Side-chain replacements in an antibody Fv modelled against a DUF4157 protein

The target was a DUF4157 domain-containing protein from Sulfurifustis variabilis.

Target sequence: MRLLSAAEKEVFREATGRDAPGCVVQRWPWWWRDFRGLALGTVILVKDDSDRALVCHEAVHVAQFLADPVRFWFRYVAELARAGYVRNRYEREAAAVEAAARDIVTPPPGRS

Starting Fv, with VH and VL each numbered sequentially: VH: QVQLVQSGAEVKKPGESVKVSCKASGYSFTDADYHWVRQAPGQGLEWMGWIAPQFDMTQYNEKFKGRVTITADKSTSTAYMELSSLRSEDTAVYYCAREGFYDNYWGQGTTVTVSS VL: DIQMTQSPSSLSASVGDRVTITCKASQNIGTDLAWYQQKPGKAPKLLISSAYIRQSGVPSRFSGSGSGTDFTLTISSLQPEDFATYFCQQLYSYPSTFGQGTKVEIK

Computed backbone of the complex, before any changes:
Amino acid sequence: MRLLSAAEKEVFREATGRDAPGCVVQRWPWWWRDFRGLALGTVILVKDDSDRALVCHEAVHVAQFLADPVRFWFRYVAELARAGYVRNRYEREAAAVEAAARDIVTPPPGRS
Amino acid sequence: QVQLVQSGAEVKKPGESVKVSCKASGYSFTDADYHWVRQAPGQGLEWMGWIAPQFDMTQYNEKFKGRVTITADKSTSTAYMELSSLRSEDTAVYYCAREGFYDNYWGQGTTVTVSS
Amino acid sequence: DIQMTQSPSSLSASVGDRVTITCKASQNIGTDLAWYQQKPGKAPKLLISSAYIRQSGVPSRFSGSGSGTDFTLTISSLQPEDFATYFCQQLYSYPSTFGQGTKVEIK
């Protein structure tokens, strides 16, 4: 279990225009689950903690939690019931940040 | 590449059940919602329900409630739809469709014929 | 349930024509609407998501517009490969529902 690295915070800041939330990262056993990562409050669980774009995705969920910790879980589940997983507005925000972070970490050809 | 490969055509009698499989490859299975949609001959599309495999969470069209069960097996990246108590009006092509964050793919369809 | 009403149910057009298909929702669905193309014997193909977002590989002659209850799919210059049936789908609430379809035929 570790804090966000300086590199991870910088990628998050560049992708979102905001400071990364205070959170911890725990590498999750890859043999146990068929998913890339998840956030539980301020704890990020990821299969590959070297994947900075994935870490940024889960950090968005930490920021969403911290913005309204009393009601976030209820609101997330309500969105899941309304629209499913991929159209859940919290997941769409996290996926958009992940895409932006991936461009920063692995720039498109012709930018280096 | 994402591919959704469905199980083969089935011929059933009224009162029987059918279980159609939809195997996904090329993308993360749990980063998507999987929908089941059917189309009777010469008719439009009818949404039956969906599953979010990440949460094992489902929603069903109430028209089919009690007869349809949608499941997923994360270890094989396969979604399933089982329709019980088949009737002749259940004769249709059954599609699975993946709704990903940046992609949308449909299986090739599975023809289910219900006849005496 | 949200009813989706397409018009027209069918149309005949010539190559090069501008084709307009409309879809009306029975309640406000924001922009949670998709447009599909389906050729005989094939699965539907997503053309437009979120009312106006053209999918990768879809020709620029296809465009979508609208919000709330009234939506339009436009084909600016009809090509031979565009003769198909078109469906709208609302993704706002469950059960997700489709329009009855619009068959576009060669004149």
């Amino acid at each position: 279990m570790r804090l966000l690295s300086a590199a991870e915070k910088e990628v998050f800041r560049e992708a979102t225009g905001r400071d990364a939330p205070g959170c911890v990262v725990q590498r999750w056993p890859w043999w146990w689950r068929d998913f890339r990562g998840l956030a539980l409050g301020t704890v990020i669980l990821v299969k590959d903690d070297s994947d900075r774009a994935l870490v940024c995705h889960e950090a968005v969920h930490v920021a969403q939690f911290l913005a309204d910790p009393v009601r976030f879980w209820f609101r997330y589940v309500a969105e899941l019931a309304r629209a499913g997983y991929v159209r859940n507005r919290y997941e769409r925000e996290a996926a958009a940040v992940e895409a932006a972070a991936r461009d920063i970490v692995t720039p498109p050809p012709g930018r280096s | 590449q994402v591919q959704l490969v469905q199980s083969g055509a089935e011929v059933k009698k009224p009162g029987e059940s059918v279980k159609v499989s939809c195997k996904a490859s090329g993308y993360s299975f749990t980063d998507a919602d999987y929908h089941w949609v059917r189309q009777a001959p010469g008719q439009g599309l009818e949404w039956m329900g969906w599953i979010a495999p990440q949460f094992d969470m489902t929603q069903y069209n109430e028209k089919f409630k009690g007869r349809v069960t949608i499941t997923a097996d994360k270890s094989t990246s396969t979604a399933y739809m089982e329709l019980s108590s088949l009737r002749s009006e259940d004769t249709a092509v059954y599609y699975c469709a993946r709704e990903g964050f940046y992609d949308n793919y449909w299986g090739q369809g599975t023809t289910v014929t219900v006849s005496s | 349930d949200i009813q989706m009403t397409q018009s027209p149910s069918s149309l005949s057009a010539s190559v090069g024509d501008r084709v307009t298909i409309t879809c009306k929702a029975s309640q406000n669905i924001g922009t949670d609407l998709a447009w599909y193309q389906q050729k005989p014997g094939k699965a539907p193909k997503l053309l437009i998501s979120s009312a106006y977002i053209r999918q990768s590989g879809v020709p620029s002659r296809f465009s979508g517009s609208g919000s709330g209850t009234d939506f339009t799919l436009t084909i600016s210059s009809l090509q031979p490969e565009d003769f198909a049936t078109y469906f709208c789908q609302q993704l706002y609430s469950y059960p997700s529902t489709f329009g009855q379809g619009t068959k576009v035929e060669i004149k």

All structures and outcomes described here were predicted computationally, and binding was never measured.

The first variant was VH Asp31→Tyr/Ala32→Val/Tyr102→Val. Asp31 had formed a salt bridge with target Arg36, Ala32 had grazed target Tyr85 and Val86, and Tyr102 had contacted target Ala95 and Ala99. The variant scored far below the starting Fv, which remained the parent sequence. It could not be placed reliably, and no single replacement could be blamed.

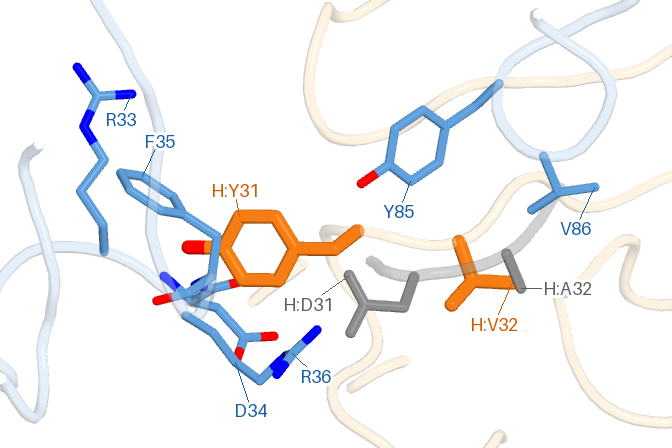
VH Asp31→Tyr/Ala32→Val overlaid on the parent pose near target Arg36, Tyr85 and Val86, with old side chains gray, new ones orange and target residues blue. The close-ups each come from a single predicted structure, whose polar contacts are dashed; a bond that most other predictions lack is treated as absent in the text.

VH His35→Arg altered a residue with no stable target contact. The modelled interface improved, and this variant became the parent sequence. Arg35 lay near target Arg87, a normally repulsive pairing, but VL Ser93 and Tyr94 made new contacts with target Arg82 and Gly84. A better fit along that loop may have outweighed the repulsion.

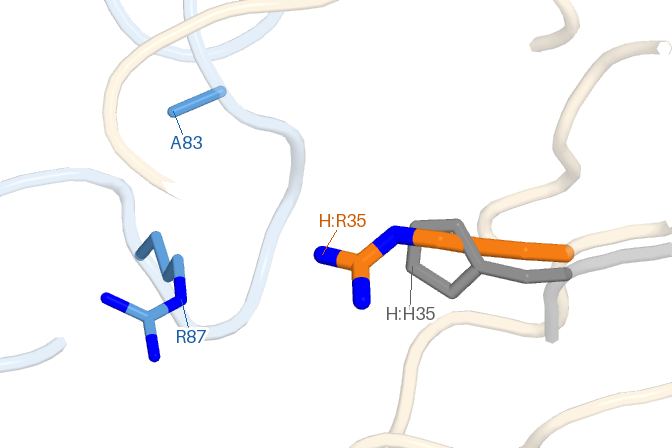
VH His35→Arg beside target Ala83 and Arg87.

VL Tyr94→Gly removed a ring that rested on target Ala83 and Gly84. The variant scored about level with the parent sequence and was not kept. A backbone-to-backbone hydrogen bond with target Arg82 survived, and the ring appeared dispensable.

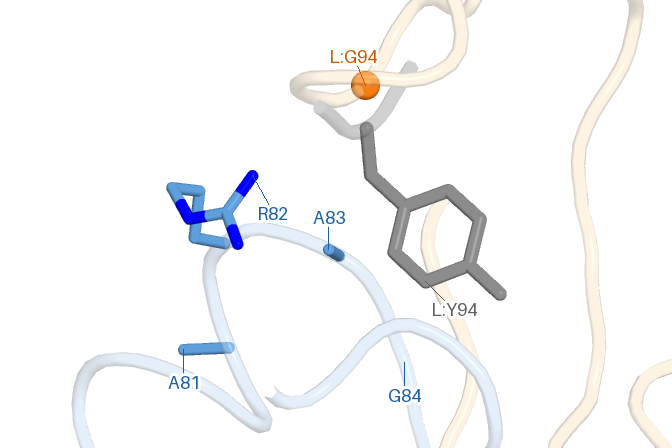
VL Tyr94→Gly beside target Arg82, Ala83 and Gly84.

VH Ala32→Ser added a hydroxyl to a residue in faint contact with target Tyr85 and Val86. This replacement was expected to hurt and was set aside. Serine still grazed Val86, and the contacts offered no clear explanation.

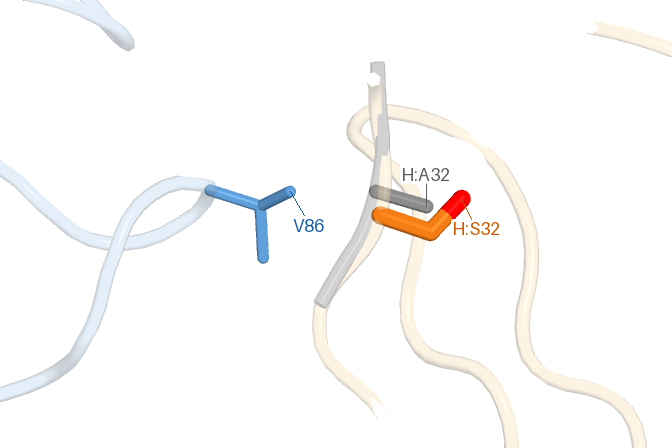
VH Ala32→Ser beside target Val86.

VH Trp50→Phe/Glu99→Gln was combined with VL Leu91→Trp/Ser93→Leu. The original residues had touched, respectively, target Gly84, Val86 and Arg87, Arg87 again, and Arg82. The modelled interface deteriorated. Phe50 and Trp91 kept their partners, but Gln99 lacked the glutamate's salt bridge to Arg87, and Leu93 made no lasting contact. Losing that charge pair was a plausible cause, though it was not tested alone.

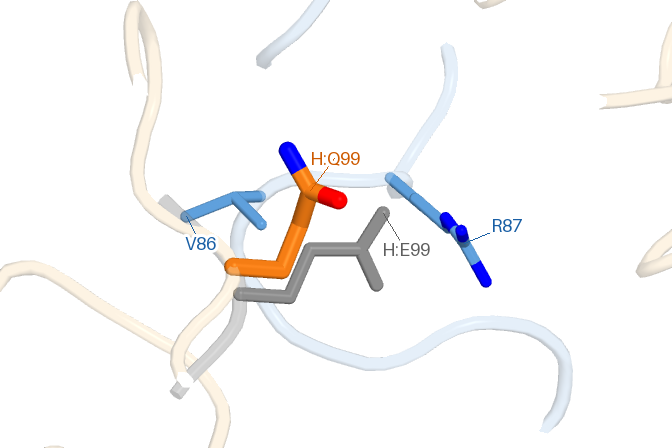
VH Glu99→Gln beside target Val86 and Arg87.

VL Tyr94→Leu exchanged the ring lying on target Ala83 and Gly84 for an aliphatic group. The modelled interface was about as good as before, and the parent sequence was retained. Leucine preserved the Ala83 contact and the backbone bond to target Arg82, again suggesting that the side chain mattered little here.

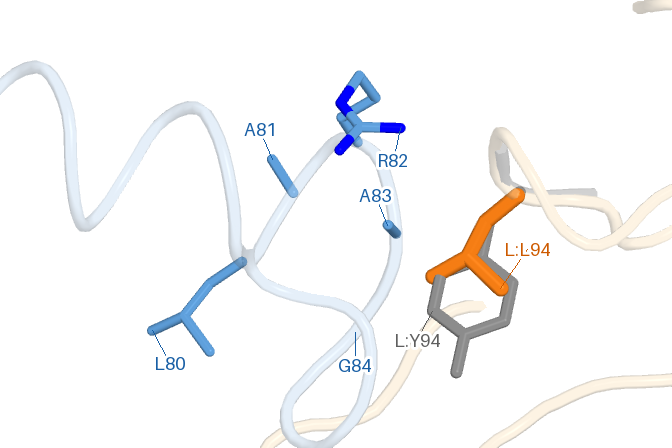
VL Tyr94→Leu beside target residues Leu80 to Gly84.

The next variant joined VH Asp31→Ser/Gln54→Leu/Asn104→Gln with VL Tyr94→Gly. Asp31 had paired with target Arg36, Gln54 had hydrogen-bonded to target Tyr85, Asn104 had no consistent partner, and Tyr94 had lain along target Arg82 to Gly84. It scored above the parent sequence, and all four replacements were carried forward. Leu54 nestled against target Asp34, Phe35 and Tyr85, VH Phe55 also reached Phe35, and VH Lys74 formed a salt bridge with Asp34. The other new residues made little or no contact, so hydrophobic packing by Leu54 was a likely, though unisolated, contributor.

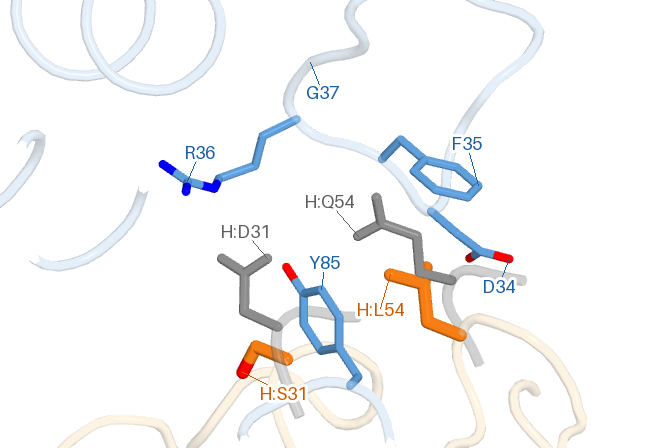
VH Gln54→Leu/Asp31→Ser beside target Asp34, Phe35, Arg36 and Tyr85.

VH Asp33→Tyr/Trp50→Leu/Phe55→Tyr was tried with VL Ser50→Tyr. Asp33 had hydrogen-bonded to the backbone of target Tyr85 and Val86, and Trp50 had covered target Ala83 and Gly84. Phe55 had met target Phe35, Leu80 and Tyr85, while VL Ser50 had skimmed target Arg92. The variant scored far below the parent sequence and had no dependable pose. Tyrosine was probably a poor substitute for a compact carboxylate held against backbone, although the other replacements may have contributed.

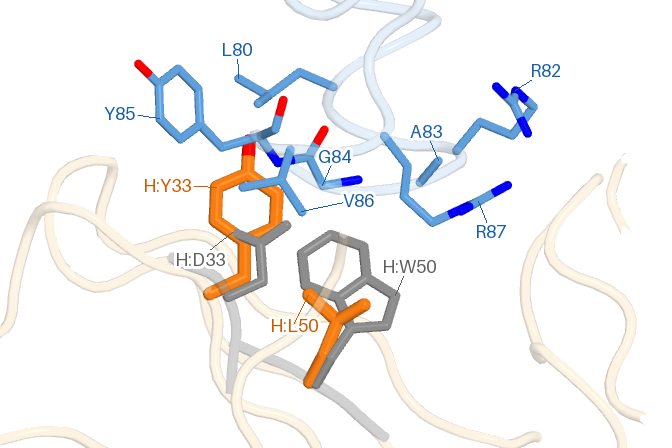
VH Asp33→Tyr/Trp50→Leu overlaid on the parent pose near target residues Arg82 to Arg87.

VH Asp33→Tyr/Arg35→Gln/Tyr102→Leu changed the same backbone-binding aspartate, the arginine near target Arg87, and the tyrosine on target Ala95 and Ala99. Together, these were expected to hurt severely. No pose could be trusted, but loss of the Asp33 hydrogen bonds was again a possible cause.

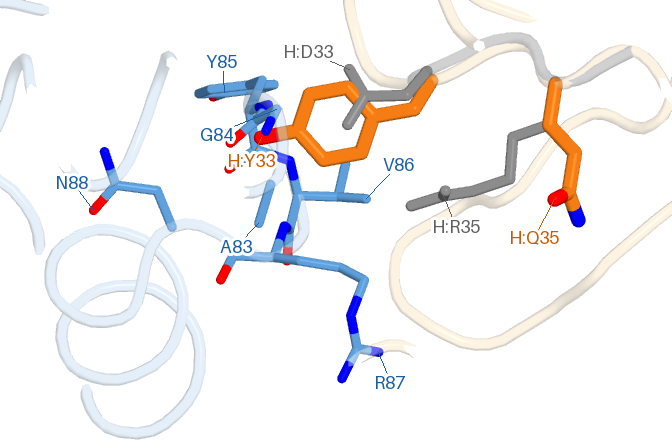
VH Asp33→Tyr/Arg35→Gln overlaid on the parent pose near target Tyr85, Val86 and Arg87.

VL Leu91→Trp enlarged a residue that lay against target Arg87 and hydrogen-bonded to it through its own backbone. The predicted effect was neutral, and leucine was kept. Tryptophan reached target Arg92 as well as Arg87, but the salt bridge from VL Asp32 to Arg87 disappeared, perhaps cancelling the gain.

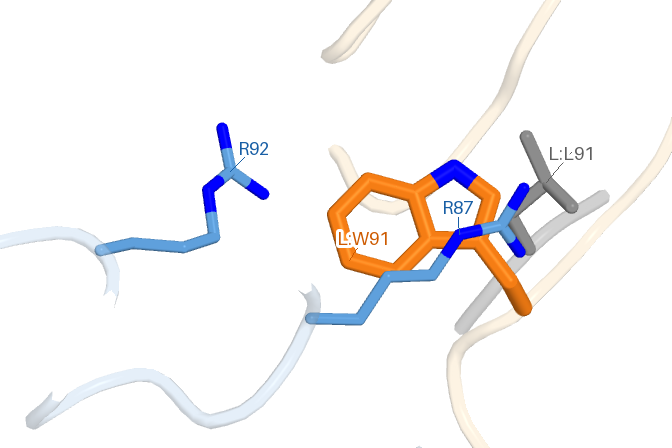
VL Leu91→Trp beside target Arg87 and Arg92.

In VH Thr30→Asp/Asp33→Gly/Arg35→Ala, the outgoing residues had respectively brushed target Asp34 and Tyr85, held target Gly84 to Val86, and neighboured target Arg87. The variant scored far below the parent sequence, with no reliable placement. Stripping two side chains from beside the target loop may have left it unsupported.

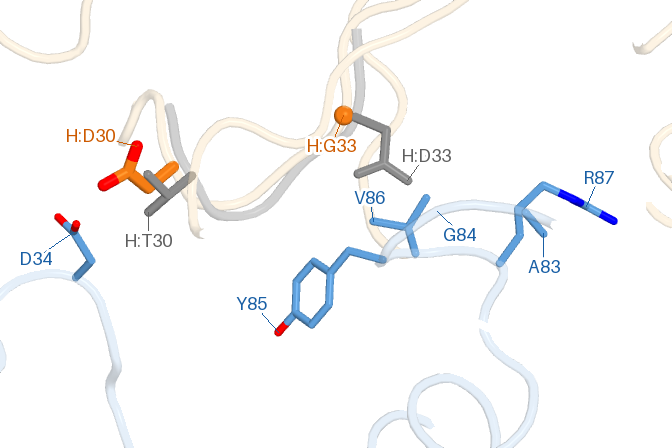
VH Asp33→Gly/Thr30→Asp overlaid on the parent pose near target Asp34, Tyr85 and Val86.

VH Ala32→Ser/Gly100→Ser was paired with VL Ala51→Asp. Both VH residues had only grazed target Val86, and Ala51 had no stable partner. The modelled interface improved, making this the parent sequence. The serines remained marginal, whereas Asp51 rested against target Arg92 and hydrogen-bonded to it through its own backbone. VL Ile53 gained contact with target Ala95 and Ala96, and VH Arg35 bonded to the backbone of target Ala83, although some polar contacts elsewhere were lost. Because Ser32 alone had been unfavorable, the gain may have come from VL engaging the target helix.

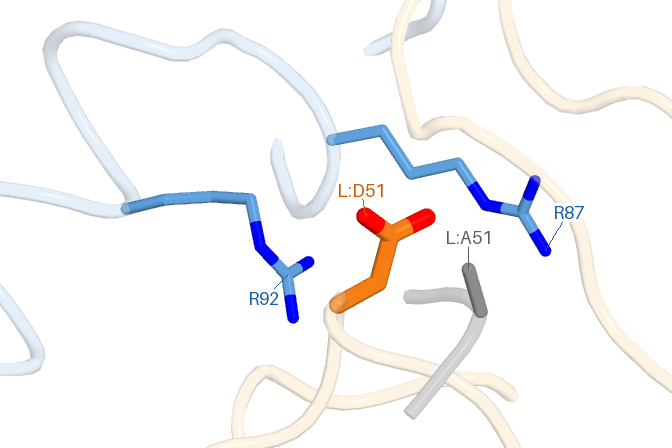
VL Ala51→Asp beside target Arg87 and Arg92, with the parent Fv overlaid on the variant's pose.

VH Leu54→Arg/Phe55→Leu came with VL Tyr52→Gly. The VH pair had covered target Asp34, Phe35, Leu80 and Tyr85, and Tyr52 had lightly touched target Arg87 and Arg92. A sharp deterioration of the modelled interface followed. Arg54 still met Phe35 and Tyr85 and bonded to the backbone of target Gly37, but Leu55 reached only Leu80, and VH Lys74 lost its salt bridge. Poorer coverage of the aromatic patch probably contributed.

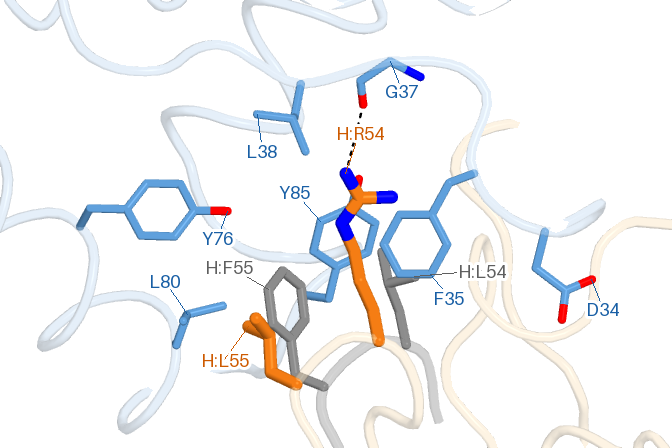
VH Leu54→Arg/Phe55→Leu beside target Phe35, Gly37, Leu80 and Tyr85.

Another variant carried VH Asp33→Lys/Trp50→Tyr/Ser100→Leu and VL Ile53→Tyr. The VH residues had lined target Ala83 to Val86, and Ile53 had sat on target Ala95 and Ala96. It scored far below the parent sequence. The Fv adopted a different pose, with Leu100 on target Thr16 and Val97, Tyr53 on target Ala67, and Lys33 and Tyr50 disengaged. Lysine cannot accept hydrogen bonds as aspartate does, which may have helped release the loop.

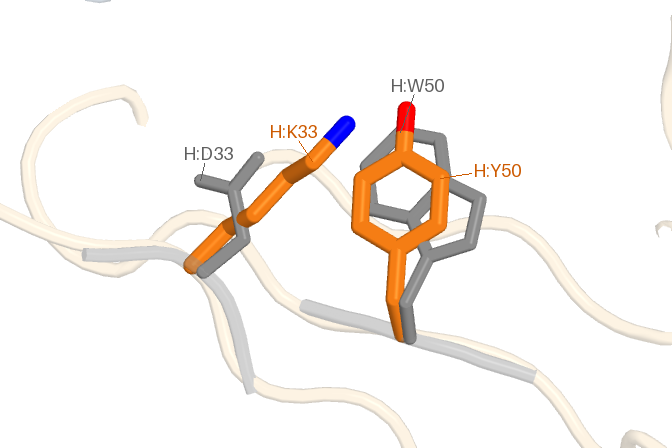
VH Asp33→Lys/Trp50→Tyr, with the parent Fv overlaid on the variant's pose.

VH Arg35→His/Ala52→Pro was combined with VL Tyr52→Gly/Ile53→Thr. Arg35 had contacted target Ala83 and Arg87, and Ile53 target Ala95 and Ala96. VH Ala52 had skimmed target Gly84 and Tyr85, and VL Tyr52 target Arg87 and Arg92. The combination was expected to hurt greatly. Without a credible pose the cause was unclear, though proline could have distorted CDR-H2.

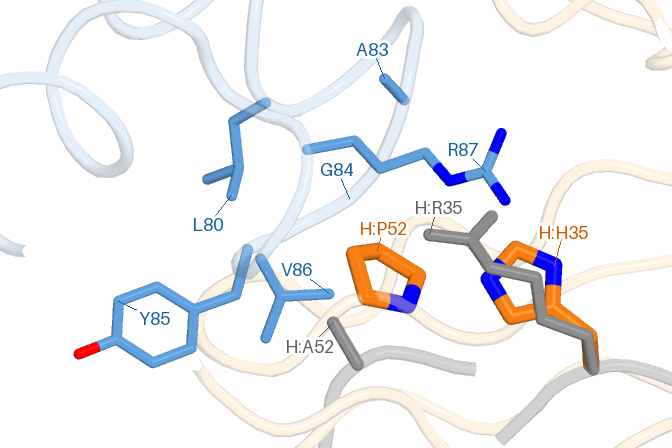
VH Arg35→His/Ala52→Pro overlaid on the parent pose near target residues Ala83 to Arg87.

VH Arg35→His/Leu54→Ile with VL Asp51→Ala/Ile53→Thr changed the same arginine and isoleucine, along with the leucine on target Asp34, Phe35 and Tyr85 and the aspartate on target Arg92. The modelled interface deteriorated. Ile54 retained Phe35 and Tyr85, but His35, Ala51 and Thr53 made no lasting contacts, suggesting a poorer fit to both loop and helix.

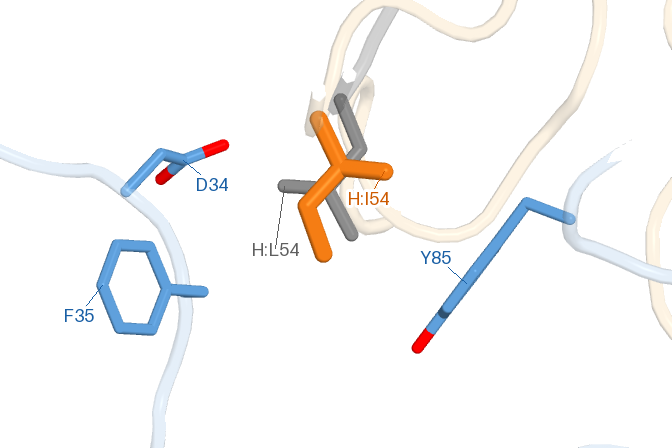
VH Leu54→Ile beside target Asp34, Phe35 and Tyr85.

VH Ser32→Leu/Arg35→Tyr was tried with VL Tyr52→Ala/Ile53→Glu. Ser32 and Tyr52 had made only glancing contacts, while Arg35 had engaged target Ala83 and Arg87, and Ile53 target Ala95 and Ala96. This variant scored far below the parent sequence and could not be positioned with confidence. Crowding in CDR-H1 and a charge facing the target alanines were both possible reasons.

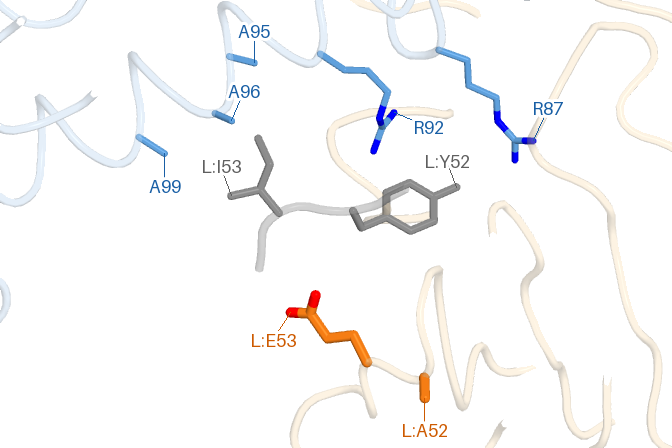
VL Ile53→Glu/Tyr52→Ala overlaid on the parent pose near target Arg92, Ala95 and Ala96.

VH Arg35→Trp replaced only the arginine that bonded to the backbone of target Ala83 and lay against target Arg87. The modelled interface deteriorated severely. The pose shifted, Trp35 found no stable partner, and VH Trp50 lost contact with Ala83. A rigid indole presumably could not reproduce the flexible reach of arginine.

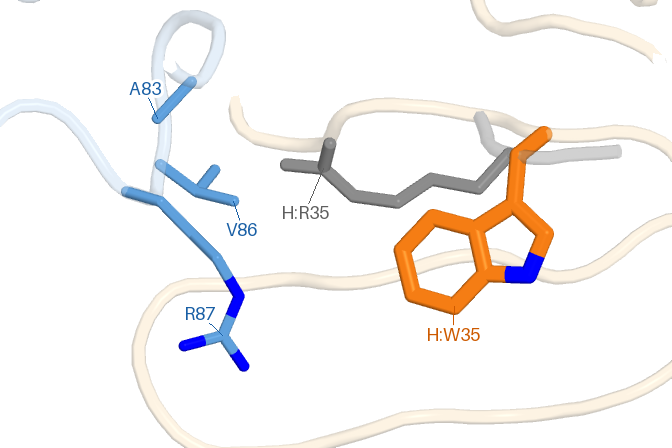
VH Arg35→Trp beside target Ala83, Val86 and Arg87.

The best design carried VH Asp31→Ser/Ala32→Ser/His35→Arg/Gln54→Leu/Gly100→Ser/Asn104→Gln and VL Ala51→Asp/Tyr94→Gly. It scored far above the starting Fv, and its interface was predicted with moderate confidence.

Final sequence: VH: QVQLVQSGAEVKKPGESVKVSCKASGYSFTSSDYRWVRQAPGQGLEWMGWIAPLFDMTQYNEKFKGRVTITADKSTSTAYMELSSLRSEDTAVYYCARESFYDQYWGQGTTVTVSS VL: DIQMTQSPSSLSASVGDRVTITCKASQNIGTDLAWYQQKPGKAPKLLISSDYIRQSGVPSRFSGSGSGTDFTLTISSLQPEDFATYFCQQLYSGPSTFGQGTKVEIK

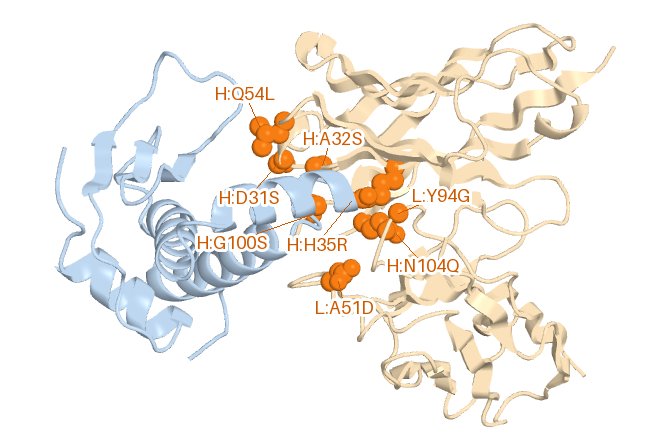
The final complex, with the target pale blue, the Fv pale orange and side chains that differ from the start shown as orange spheres.

Overall, the predictions favored a binder centered on the target stretch from Ala83 to Arg87. VH Asp33 and Arg35 hydrogen-bonded to its backbone, VH Trp50 and Phe101 supplied aromatic packing, and acidic VH Glu99 paired with Arg87. On one side, hydrophobic VH Leu54 and Phe55 covered target Phe35 and Tyr85. On the other, VL Asp51 met target Arg92, and nonpolar VL Ile53 lay on the helical alanines. Among these preferences, only that for Arg35 was isolated by single replacements. VL 94 tolerated glycine or leucine, and VL 91 tolerated tryptophan. The predictions disfavored every variant that replaced VH Asp33 or Arg35, as well as combinations that neutralized VH Glu99, altered VH Trp50 or Phe55, or made VL 53 more polar.